# Recognition of a deoxycytidylate deaminase by a nanobody

The target is deoxycytidylate deaminase from Methylobacterium, an enzyme that converts dCMP to dUMP. The binder is a nanobody, numbered sequentially along its chain rather than by an antibody scheme.

Target sequence: MTYSQKWDLRFLEMADMVAGWSKDPSSKVGAVLVRPDRTLASVGFNGFPRGLNDAAELYADRDYKIATVRHAEENAIGFAKDQSLEGHTLYVSGLPPCCSCASEIIQSGIARVVARHNMVPVRWVRNMSWAIDNMLAKGIVVDTYDGHTGTWHEITRPADLWLEAVEGSDPAAQACACAA

Starting nanobody: QVQLQESGGGTVQPGGSLKLSCSAAPERSFRVLYWGWFRQAPGQEREFVAGISWFSGNTYYADSVKGRFTISRDNAMNAVYLQMNSVKAEDTAVYYCAAFVEIPDDGEPGVFVYWGQGTQVTVSS

Backbone model:
């Protein structure tokens, strides 16, 4: 662990609290943006842009929701009033960012992402591999916390997130798998 | 299924060089996300050595080999290479190539890791 574990947990738990403010019934994500001196720069949760109709039936319309919702990361970055986000840390209550959010993180100058260590759904493996690859290429530190084991992981390559979620052959087991 | 063929293993003196190769002979359409080299010495767990992302070409190295080993790829030949320079006794192991692939499907695309059979590298005087 190369950072303050105590403060990382506090901000990650704050991101969990912020996630609870989301009106999305199926996906609640929170994000907390923190300055290098550990002061709070902004928070964000996934939802429709401020001021738009946020009635439950609009969230139930999958096509409208997907087209209109902003991610927690996007909102946290967009609400920040700082002149520069260089050196900031972004805490996310769920899995590491998707590739689109990763691009915004890179362009903002954010130095570090802290997220949860969990199995990546197969349909997202490619997108998240690109996200991790791009952030690491720009020197962004990615750390994840496994709440089940109480352990921290520094992500140093795309495979660190999803190796255990994939199927395939192992020379020792002499197994091979193919998708139908 | 994806079959990986490794080559280039053998005996090399400390301080010497060796180049490992691995190629895929695909029987069907697939998309490689990541190539990797791993190694395993007797009584040890398999460890990561080097990796390269398919689309970006970004490279990754274990601290123990950084500056001495170079991973590269040839997308047209569906192959990955590991150039091992300034080898040490600690580099003695069976080296495995791995391909992390996505097999596209209209329904449920699969993500798989395929391993080669391994090639022995021995560093001895």
């Amino acid at each position: 662990m190369t950072y303050s574990q105590k403060w990382d947990l506090r901000f990650l738990e704050m991101a969990d609290m912020v996630a609870g403010w989301s009106k999305d019934p199926s996906s609640k994500v929170g994000a907390v943006l923190v300055r290098p001196d550990r002061t709070l720069a902004s928070v964000g949760f996934n939802g429709f842009p401020r001021g738009l109709n946020d009635a439950a039936e609009l969230y139930a319309d999958r096509d409208y929701k997907i087209a209109t919702v902003r991610h927690a990361e996007e909102n946290a970055i967009g609400f920040a009033k700082d002149q520069s986000l260089e050196g900031h840390t972004l805490y996310v209550s769920g899995l590491p960012p998707c590739c689109s959010c990763a691009s915004e993180i890179i362009q903002s100058g954010i130095a570090r992402v802290v997220a949860r260590h969990n199995m990546v759904p197969v349909r997202w493996v490619r997108n998240m591999s690109w996200a991790i690859d791009n952030m690491l290429a720009k020197g962004i530190v990615v750390d994840t916390y496994d709440g089940h084991t109480g352990t921290w992981h520094e992500i140093t390559r795309p495979a660190d997130l999803w190796l255990e979620a994939v199927e395939g052959s192992d020379p020792a087991a002499q197994a091979c798998a193919c998708a139908a | 299924q994806v079959q990986l063929q490794e080559s280039g293993g053998g005996t090399v003196q400390p301080g010497g060089s060796l180049k490992l190769s691995c190629s895929a002979a695909p029987e069907r359409s697939f998309r490689v996300l990541y190539w990797g080299w791993f190694r395993q010495a007797p009584g040890q767990e398999r460890e990561f050595v080097a990796g390269i992302s398919w689309f970006s070409g970004n490279t990754y190295y274990a601290d123990s080999v950084k500056g001495r080993f170079t991973i590269s790829r040839d997308n047209a030949m569906n192959a990955v290479y590991l150039q091992m320079n300034s080898v040490k006794a600690e580099d003695t192991a069976v080296y495995y190539c791995a391909a992390f692939v996505e097999i596209p499907d209209d329904g449920e695309p699969g993500v798989f890791v395929y391993w080669g059979q391994g090639t022995q590298v021995t560093v001895s005087s």

The site on the target combines a helical surface, bearing Val125, Arg126, Trp130 and Asp133, with a stretch of loop and short helix from Thr156 to Gly168. Every structure and binding outcome described here is computed, not measured. Each variant is built on, and compared with, the best design so far, called the working design.

## 1. S53R

The binder's Ser53, in CDR2, hydrogen-bonds to the target's Asp133. The binder bearing S53R is predicted to engage the target far less tightly than the starting design does, and no reliable pose emerges. Arginine could pair with aspartate in principle, but is probably too long for a place that suits a small hydroxyl.

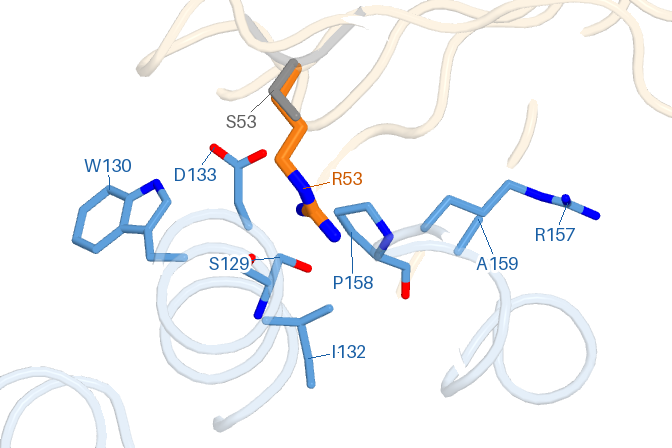
S53R overlaid on the earlier pose near the target's Trp130 and Asp133, with the old side chain gray, the new one orange and target residues blue. Here and below, any dashes link polar atoms that lie close in one sampled model; some don't hold up in repeat predictions, and the text doesn't count them.

## 2. Y34I, Y60F and P109A

The binder's Tyr34 (CDR1) rests on the target's Pro158, and Pro109 (CDR3) grazes Val122. Tyr60 (CDR2) hydrogen-bonds to the target's Asp133 and lies against Leu136, Arg157 and Pro158. Together, these substitutions greatly impair predicted binding, leaving the binder's placement uncertain. Losing the ring at 34 or the hydroxyl at 60 could be responsible.

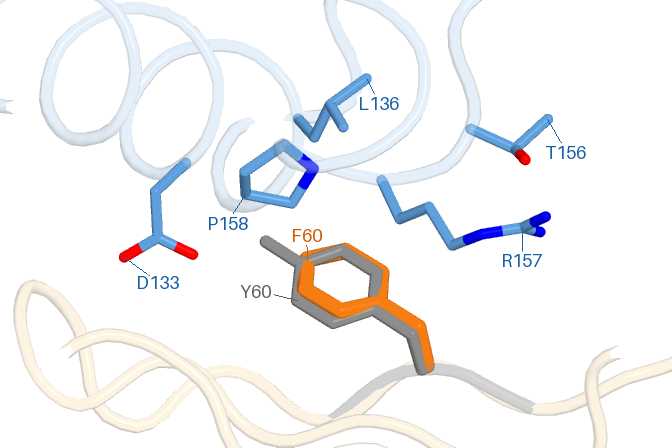
Y60F overlaid on the earlier pose, beside the target's Asp133, Leu136 and Pro158.

## 3. L33Y and Y60W

The binder's Leu33 (CDR1) touches the target's Arg126, while Tyr60 spans Asp133 and Pro158. When both substitutions are introduced, modelled binding is severely weakened, with no dependable pose. Both add bulk, and tryptophan cannot reproduce the tyrosine hydroxyl, so either may disturb the fit.

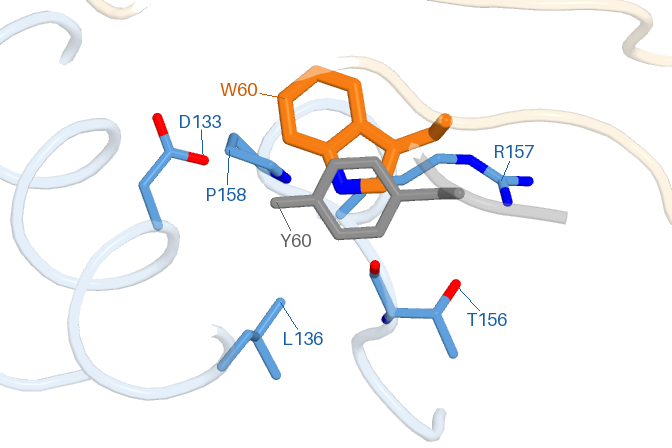
Y60W among the target's Asp133, Leu136, Arg157 and Pro158.

## 4. S53K, D105W and G110I

The binder's Ser53 bonds to the target's Asp133. In CDR3, Asp105 has no lasting contact and Gly110 only brushes the target's Val122. Carrying these substitutions, the binder is much impaired in predicted binding and cannot be placed reliably. Lysine may crowd position 53 as arginine seems to, although the CDR3 changes could also contribute.

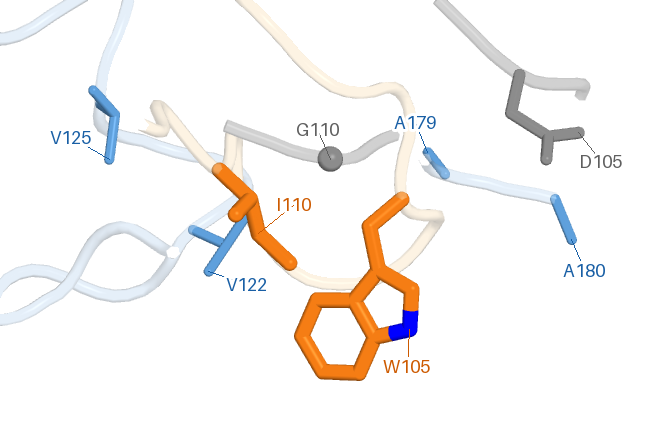
D105W and G110I overlaid on the earlier pose, with the target's Val122 and Val125.

## 5. R31D, S56K and P109G

The binder's Arg31 (CDR1) sits near the like charge of the target's Arg126, Ser56 (CDR2) hydrogen-bonds to Asp133, and Pro109 skims Val122. With these substitutions, the binder is expected to attach far less firmly, and its pose is unresolved. Both new charges look complementary on paper, so poor fit or a loosened CDR3 may outweigh them.

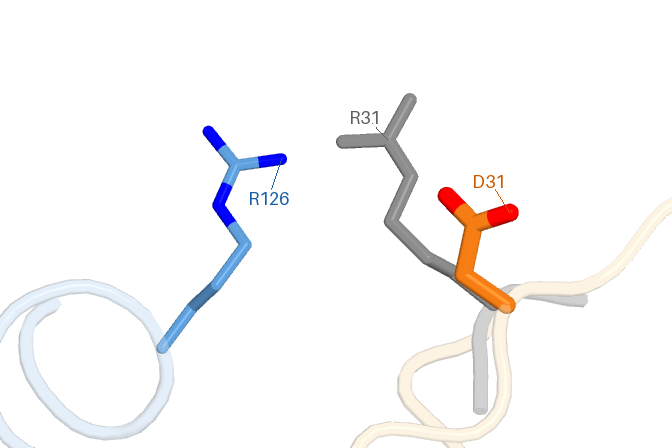
R31D overlaid on the earlier pose, next to the target's Arg126.

## 6. Y34F and S56L

The binder's Tyr34 meets the target's Pro158, and Ser56 bonds to Asp133. One would expect this variant to bind more tightly than the starting design, and it becomes the working design.

The pose shifts. Phe34 now covers the target's Arg157, Pro158 and Ala159, while Leu56 leans on Asp133 without a hydrogen bond. The binder's Leu33, Phe112 and Tyr114 newly reach the target's Trp162, Val166 and Gly168, respectively. Shedding hydroxyls may allow closer seating, but neither substitution can be credited alone.

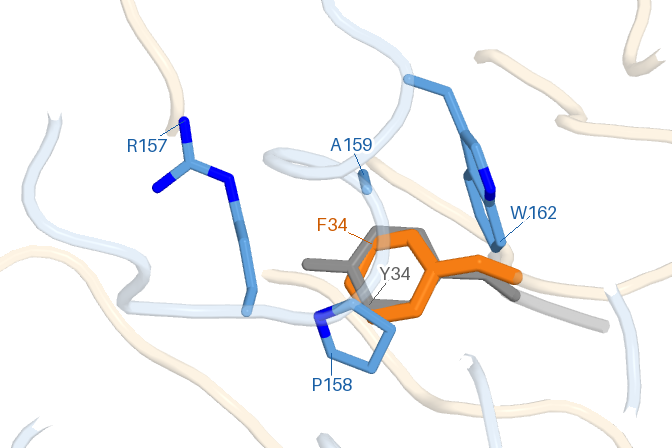
Y34F against the target's Arg157, Pro158, Ala159 and Trp162.

## 7. F100W

The binder's Phe100, in CDR3, lies against the target's Ala159 and Trp162. The binder bearing F100W is computed to engage the target more tightly than the working design does, and the substitution is kept. Trp100 has the same partners, so its larger ring probably covers this nonpolar patch more completely.

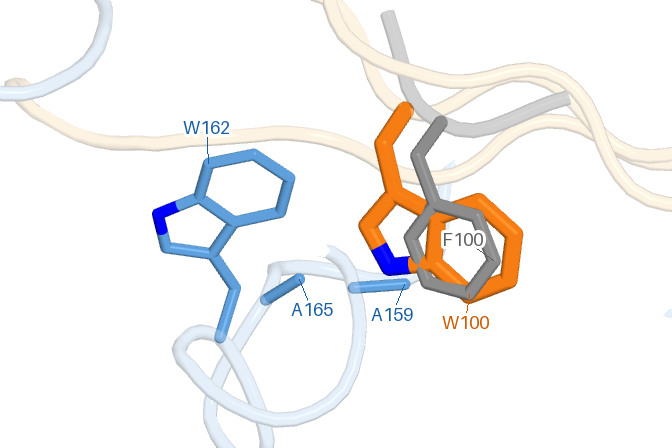
F100W beside the target's Ala159, Trp162 and Ala165.

## 8. W100F, D106N and V113P

The binder's Trp100 contacts the target's Ala159 and Trp162, while Asp106 (CDR3) has no steady partner. Val113 (CDR3) touches the target's Glu167 and forms backbone hydrogen bonds with Val166 and Gly168. Introduced together, these substitutions sharply impair predicted binding.

Phe100 keeps only Ala159, Asn106 stays free, and Pro113 merely grazes the target's Ala165. Proline lacks an amide hydrogen, which plausibly breaks the backbone pairing and compounds the loss of tryptophan.

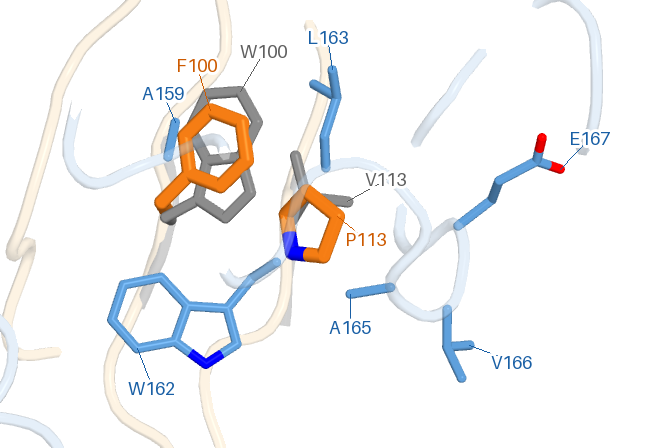
V113P and W100F near the target's Ala159, Trp162 and Val166.

## 9. L56R, W100F and V111T

The binder's Leu56 rests on the target's Asp133, and Trp100 on Ala159 and Trp162. Val111 (CDR3) touches the target's Val125 and Trp162 and pairs with the backbone of Val166. When these substitutions enter the working design, modelled binding is greatly weakened and no trustworthy pose remains. Each reduces nonpolar character or surface, so the damage may be shared.

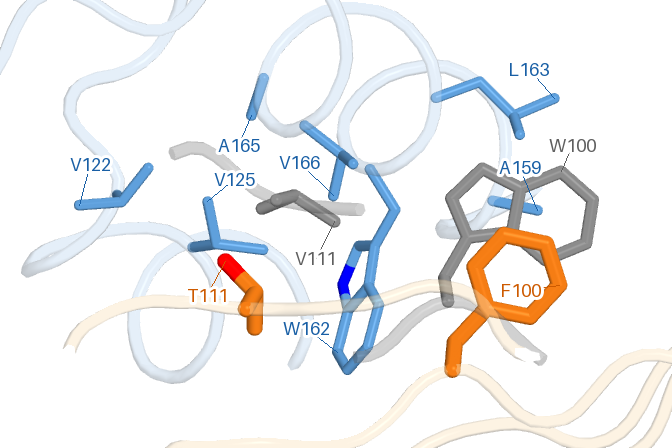
V111T and W100F with the target's Val125, Ala159, Trp162 and Val166.

## 10. F34W, F55M and D105H

The binder's Phe34 covers the target's Arg157 to Ala159, Phe55 (CDR2) meets Trp130, and Asp105 is unengaged. Carrying these substitutions, the binder is strongly impaired in computed binding.

Trp34 and Met55 keep the same partners, and His105 finds none. Elsewhere, the binder's Pro109, Val111 and framework Trp115 lose the target's Val122, Trp162 and Ser169, respectively. A bulkier ring at 34 may displace CDR3, and methionine gives up aromatic contact with Trp130.

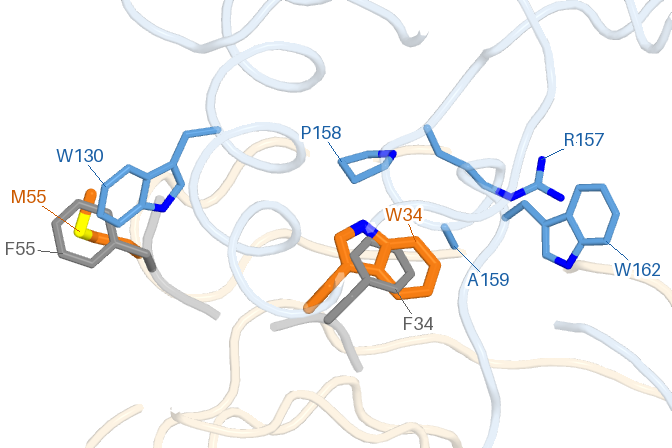
F34W and F55M with the target's Trp130, Pro158 and Trp162.

## 11. N58Q, E102I and P104K

The binder's Asn58 (CDR2) hydrogen-bonds to the target's Asp133. In CDR3, Glu102 forms a salt bridge with the target's Arg126, and Pro104 has no stable contact. With these substitutions, the binder is predicted to attach more firmly, and all three are carried forward.

Gln58 touches Asp133 without the bond, Ile102 lies on Val125 and Arg126, and Lys104 remains free. The binder's Phe34, Leu56 and Val113 gain the target's Trp162, Trp130 and Ala165, respectively. Nonpolar contact may be worth more here than a salt bridge, though no substitution is isolated.

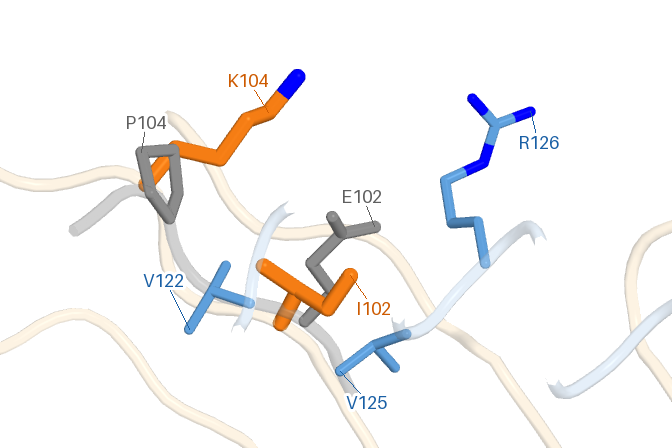
E102I and P104K near the target's Val122, Val125 and Arg126.

## 12. F34W, G110A and V113W

The binder's Phe34 contacts the target's Arg157 to Ala159 and Trp162, and Gly110 brushes Val122. Val113 touches Ala165 and Glu167 and bonds to the target's backbone. One would expect this variant to bind much more weakly than the working design.

Ala110 changes little, but Trp34 loses Trp162, and Trp113 meets Ala159 and forfeits its backbone bonds. The binder's Leu33 exchanges Val125 and Trp162 for the target's Arg126. The large rings probably push the interface out of register.

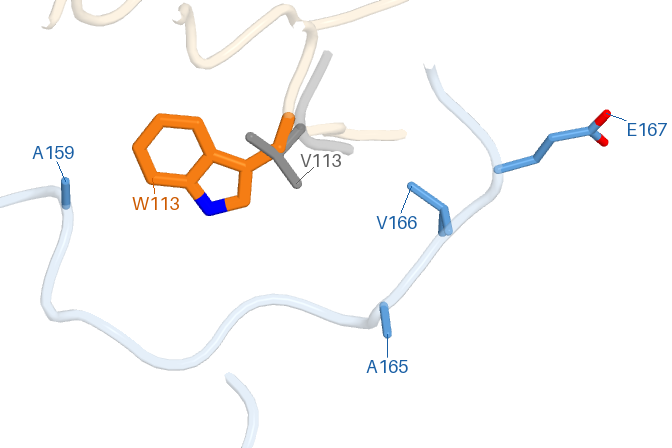
V113W with the target's Ala159, Ala165, Val166 and Glu167.

## 13. Y60F

The binder's Tyr60 hydrogen-bonds to the target's Asp133 and touches Leu136 and Thr156 to Pro158. The binder bearing Y60F is predicted to engage the target far less tightly than the working design does.

Phe60 retains Thr156 to Pro158 but loses Asp133 and Leu136. The binder's Phe34, Leu56 and Gln58 also lose Trp162, Trp130 and Asp133, respectively, with Gln58 moving to the target's Ala137. Since only a hydroxyl is removed, its bond appears to anchor CDR2.

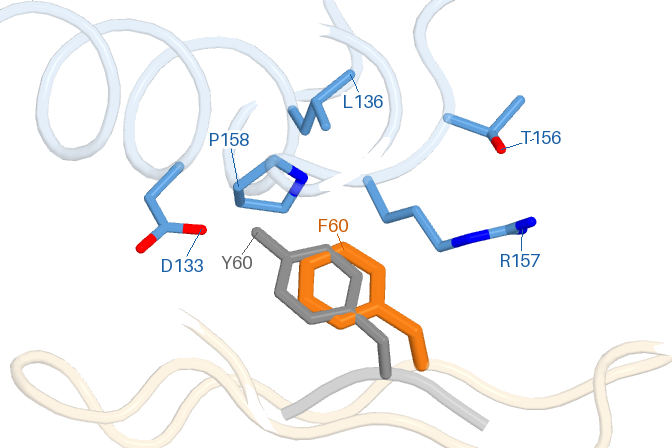
Y60F among the target's Asp133, Leu136 and Thr156 to Pro158.

## 14. F55Y and V111F

The binder's Phe55 meets the target's Trp130, and Val111 touches Val125 and Trp162 while bonding to the Val166 backbone. In this binder, the pair impairs modelled binding.

Tyr55 keeps Trp130, but neighbouring Leu56 loses it. Phe111 adds the target's Val122 and Ala165 yet gives up the backbone bond, suggesting that wider side-chain contact may not repay that loss.

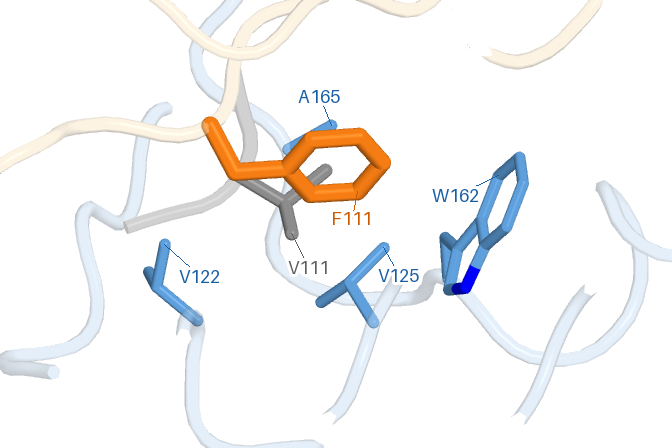
V111F among the target's Val122, Val125, Trp162 and Ala165.

## 15. R31S

The binder's Arg31 lies against the target's Arg126, despite their like charges. When R31S is introduced, predicted binding is left essentially unchanged, and the working design keeps arginine. Ser31 has no lasting contact, while the binder's Tyr114 gains the target's Ser169. Relief of repulsion may roughly offset the lost contact.

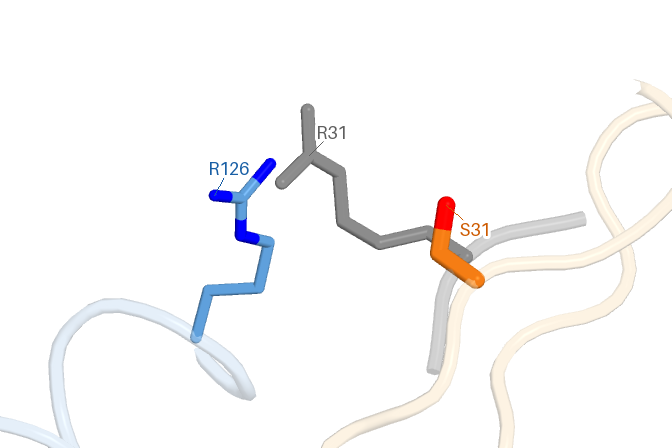
R31S beside the target's Arg126.

## 16. F34I and G110Y

The binder's Phe34 spans the target's Arg157 to Ala159 and Trp162, and Gly110 is at the fringe of Val122. Carrying both substitutions, the binder is heavily impaired in computed binding, with no credible pose. Isoleucine may be a poor replacement for a flat ring, or CDR3 may need the flexibility of glycine.

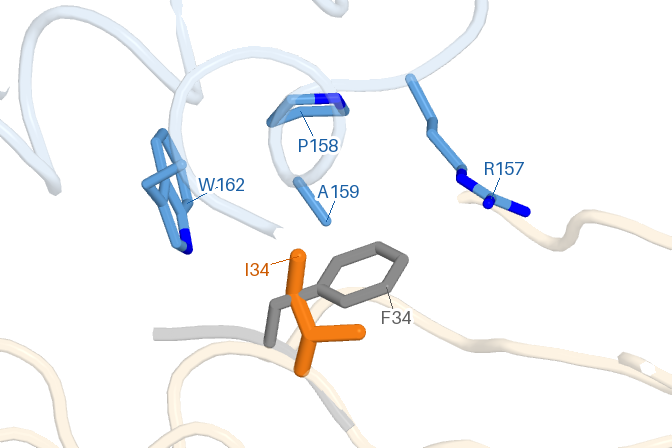
F34I with the target's Arg157, Pro158, Ala159 and Trp162.

## 17. L56S, Y60D and Y114F

The binder's Leu56 touches the target's Trp130 and Asp133, Tyr60 bonds to Asp133, and Tyr114 (CDR3) rests on Gly168. With these substitutions, the binder is expected to attach far less firmly, and its position is indeterminate. Asp60 is a likely cause, since it removes both ring and hydroxyl and brings negative charge toward Asp133.

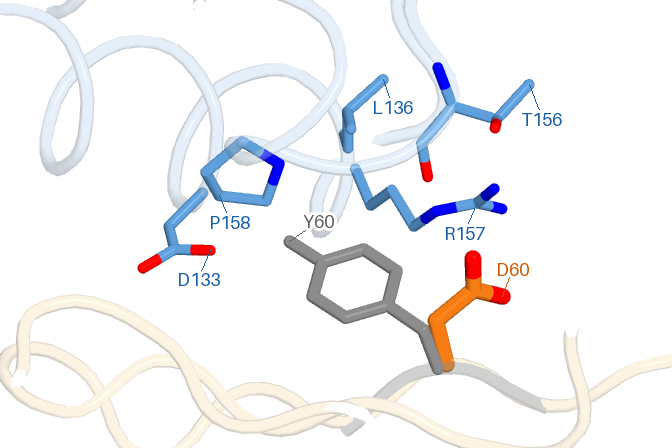
Y60D overlaid on the earlier pose, near the target's Asp133, Leu136 and Arg157.

## What the target asks of a binder

The best design is variant 11, which carries Y34F, S56L, N58Q, F100W, E102I and P104K. It is predicted to bind far better than the starting design, with a confidently modelled interface.

Final nanobody: QVQLQESGGGTVQPGGSLKLSCSAAPERSFRVLFWGWFRQAPGQEREFVAGISWFLGQTYYADSVKGRFTISRDNAMNAVYLQMNSVKAEDTAVYYCAAWVIIKDDGEPGVFVYWGQGTQVTVSS

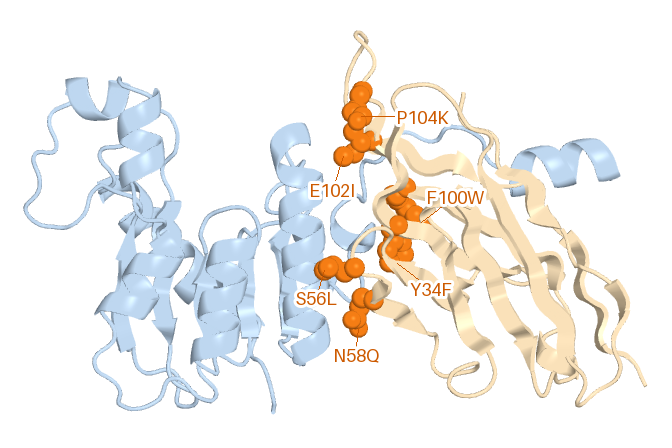
The final complex, with the target pale blue, the binder pale orange and side chains that differ from the start as orange spheres.

The predictions favor a few precise polar anchors within a largely nonpolar surface. The target's Asp133 is best served by hydroxyls from the binder's Ser53 and Tyr60, and its Ala159 and Trp162 by tryptophan at 100. Single substitutions support these choices.

Evidence from combined substitutions favors phenylalanine at binder position 34 over the target's Pro158, Phe55 and Leu56 against Trp130, and isoleucine at 102 against Val125 and Arg126. It also favors valines at 111 and 113, which preserve backbone pairing with the target's Val166 and Gly168. Position 31 tolerates arginine or serine.

The predictions argue against long basic side chains at 53 or 56, any tested replacement of Tyr60, tryptophan or isoleucine at 34, and proline or large rings where CDR3 pairs with the target's backbone.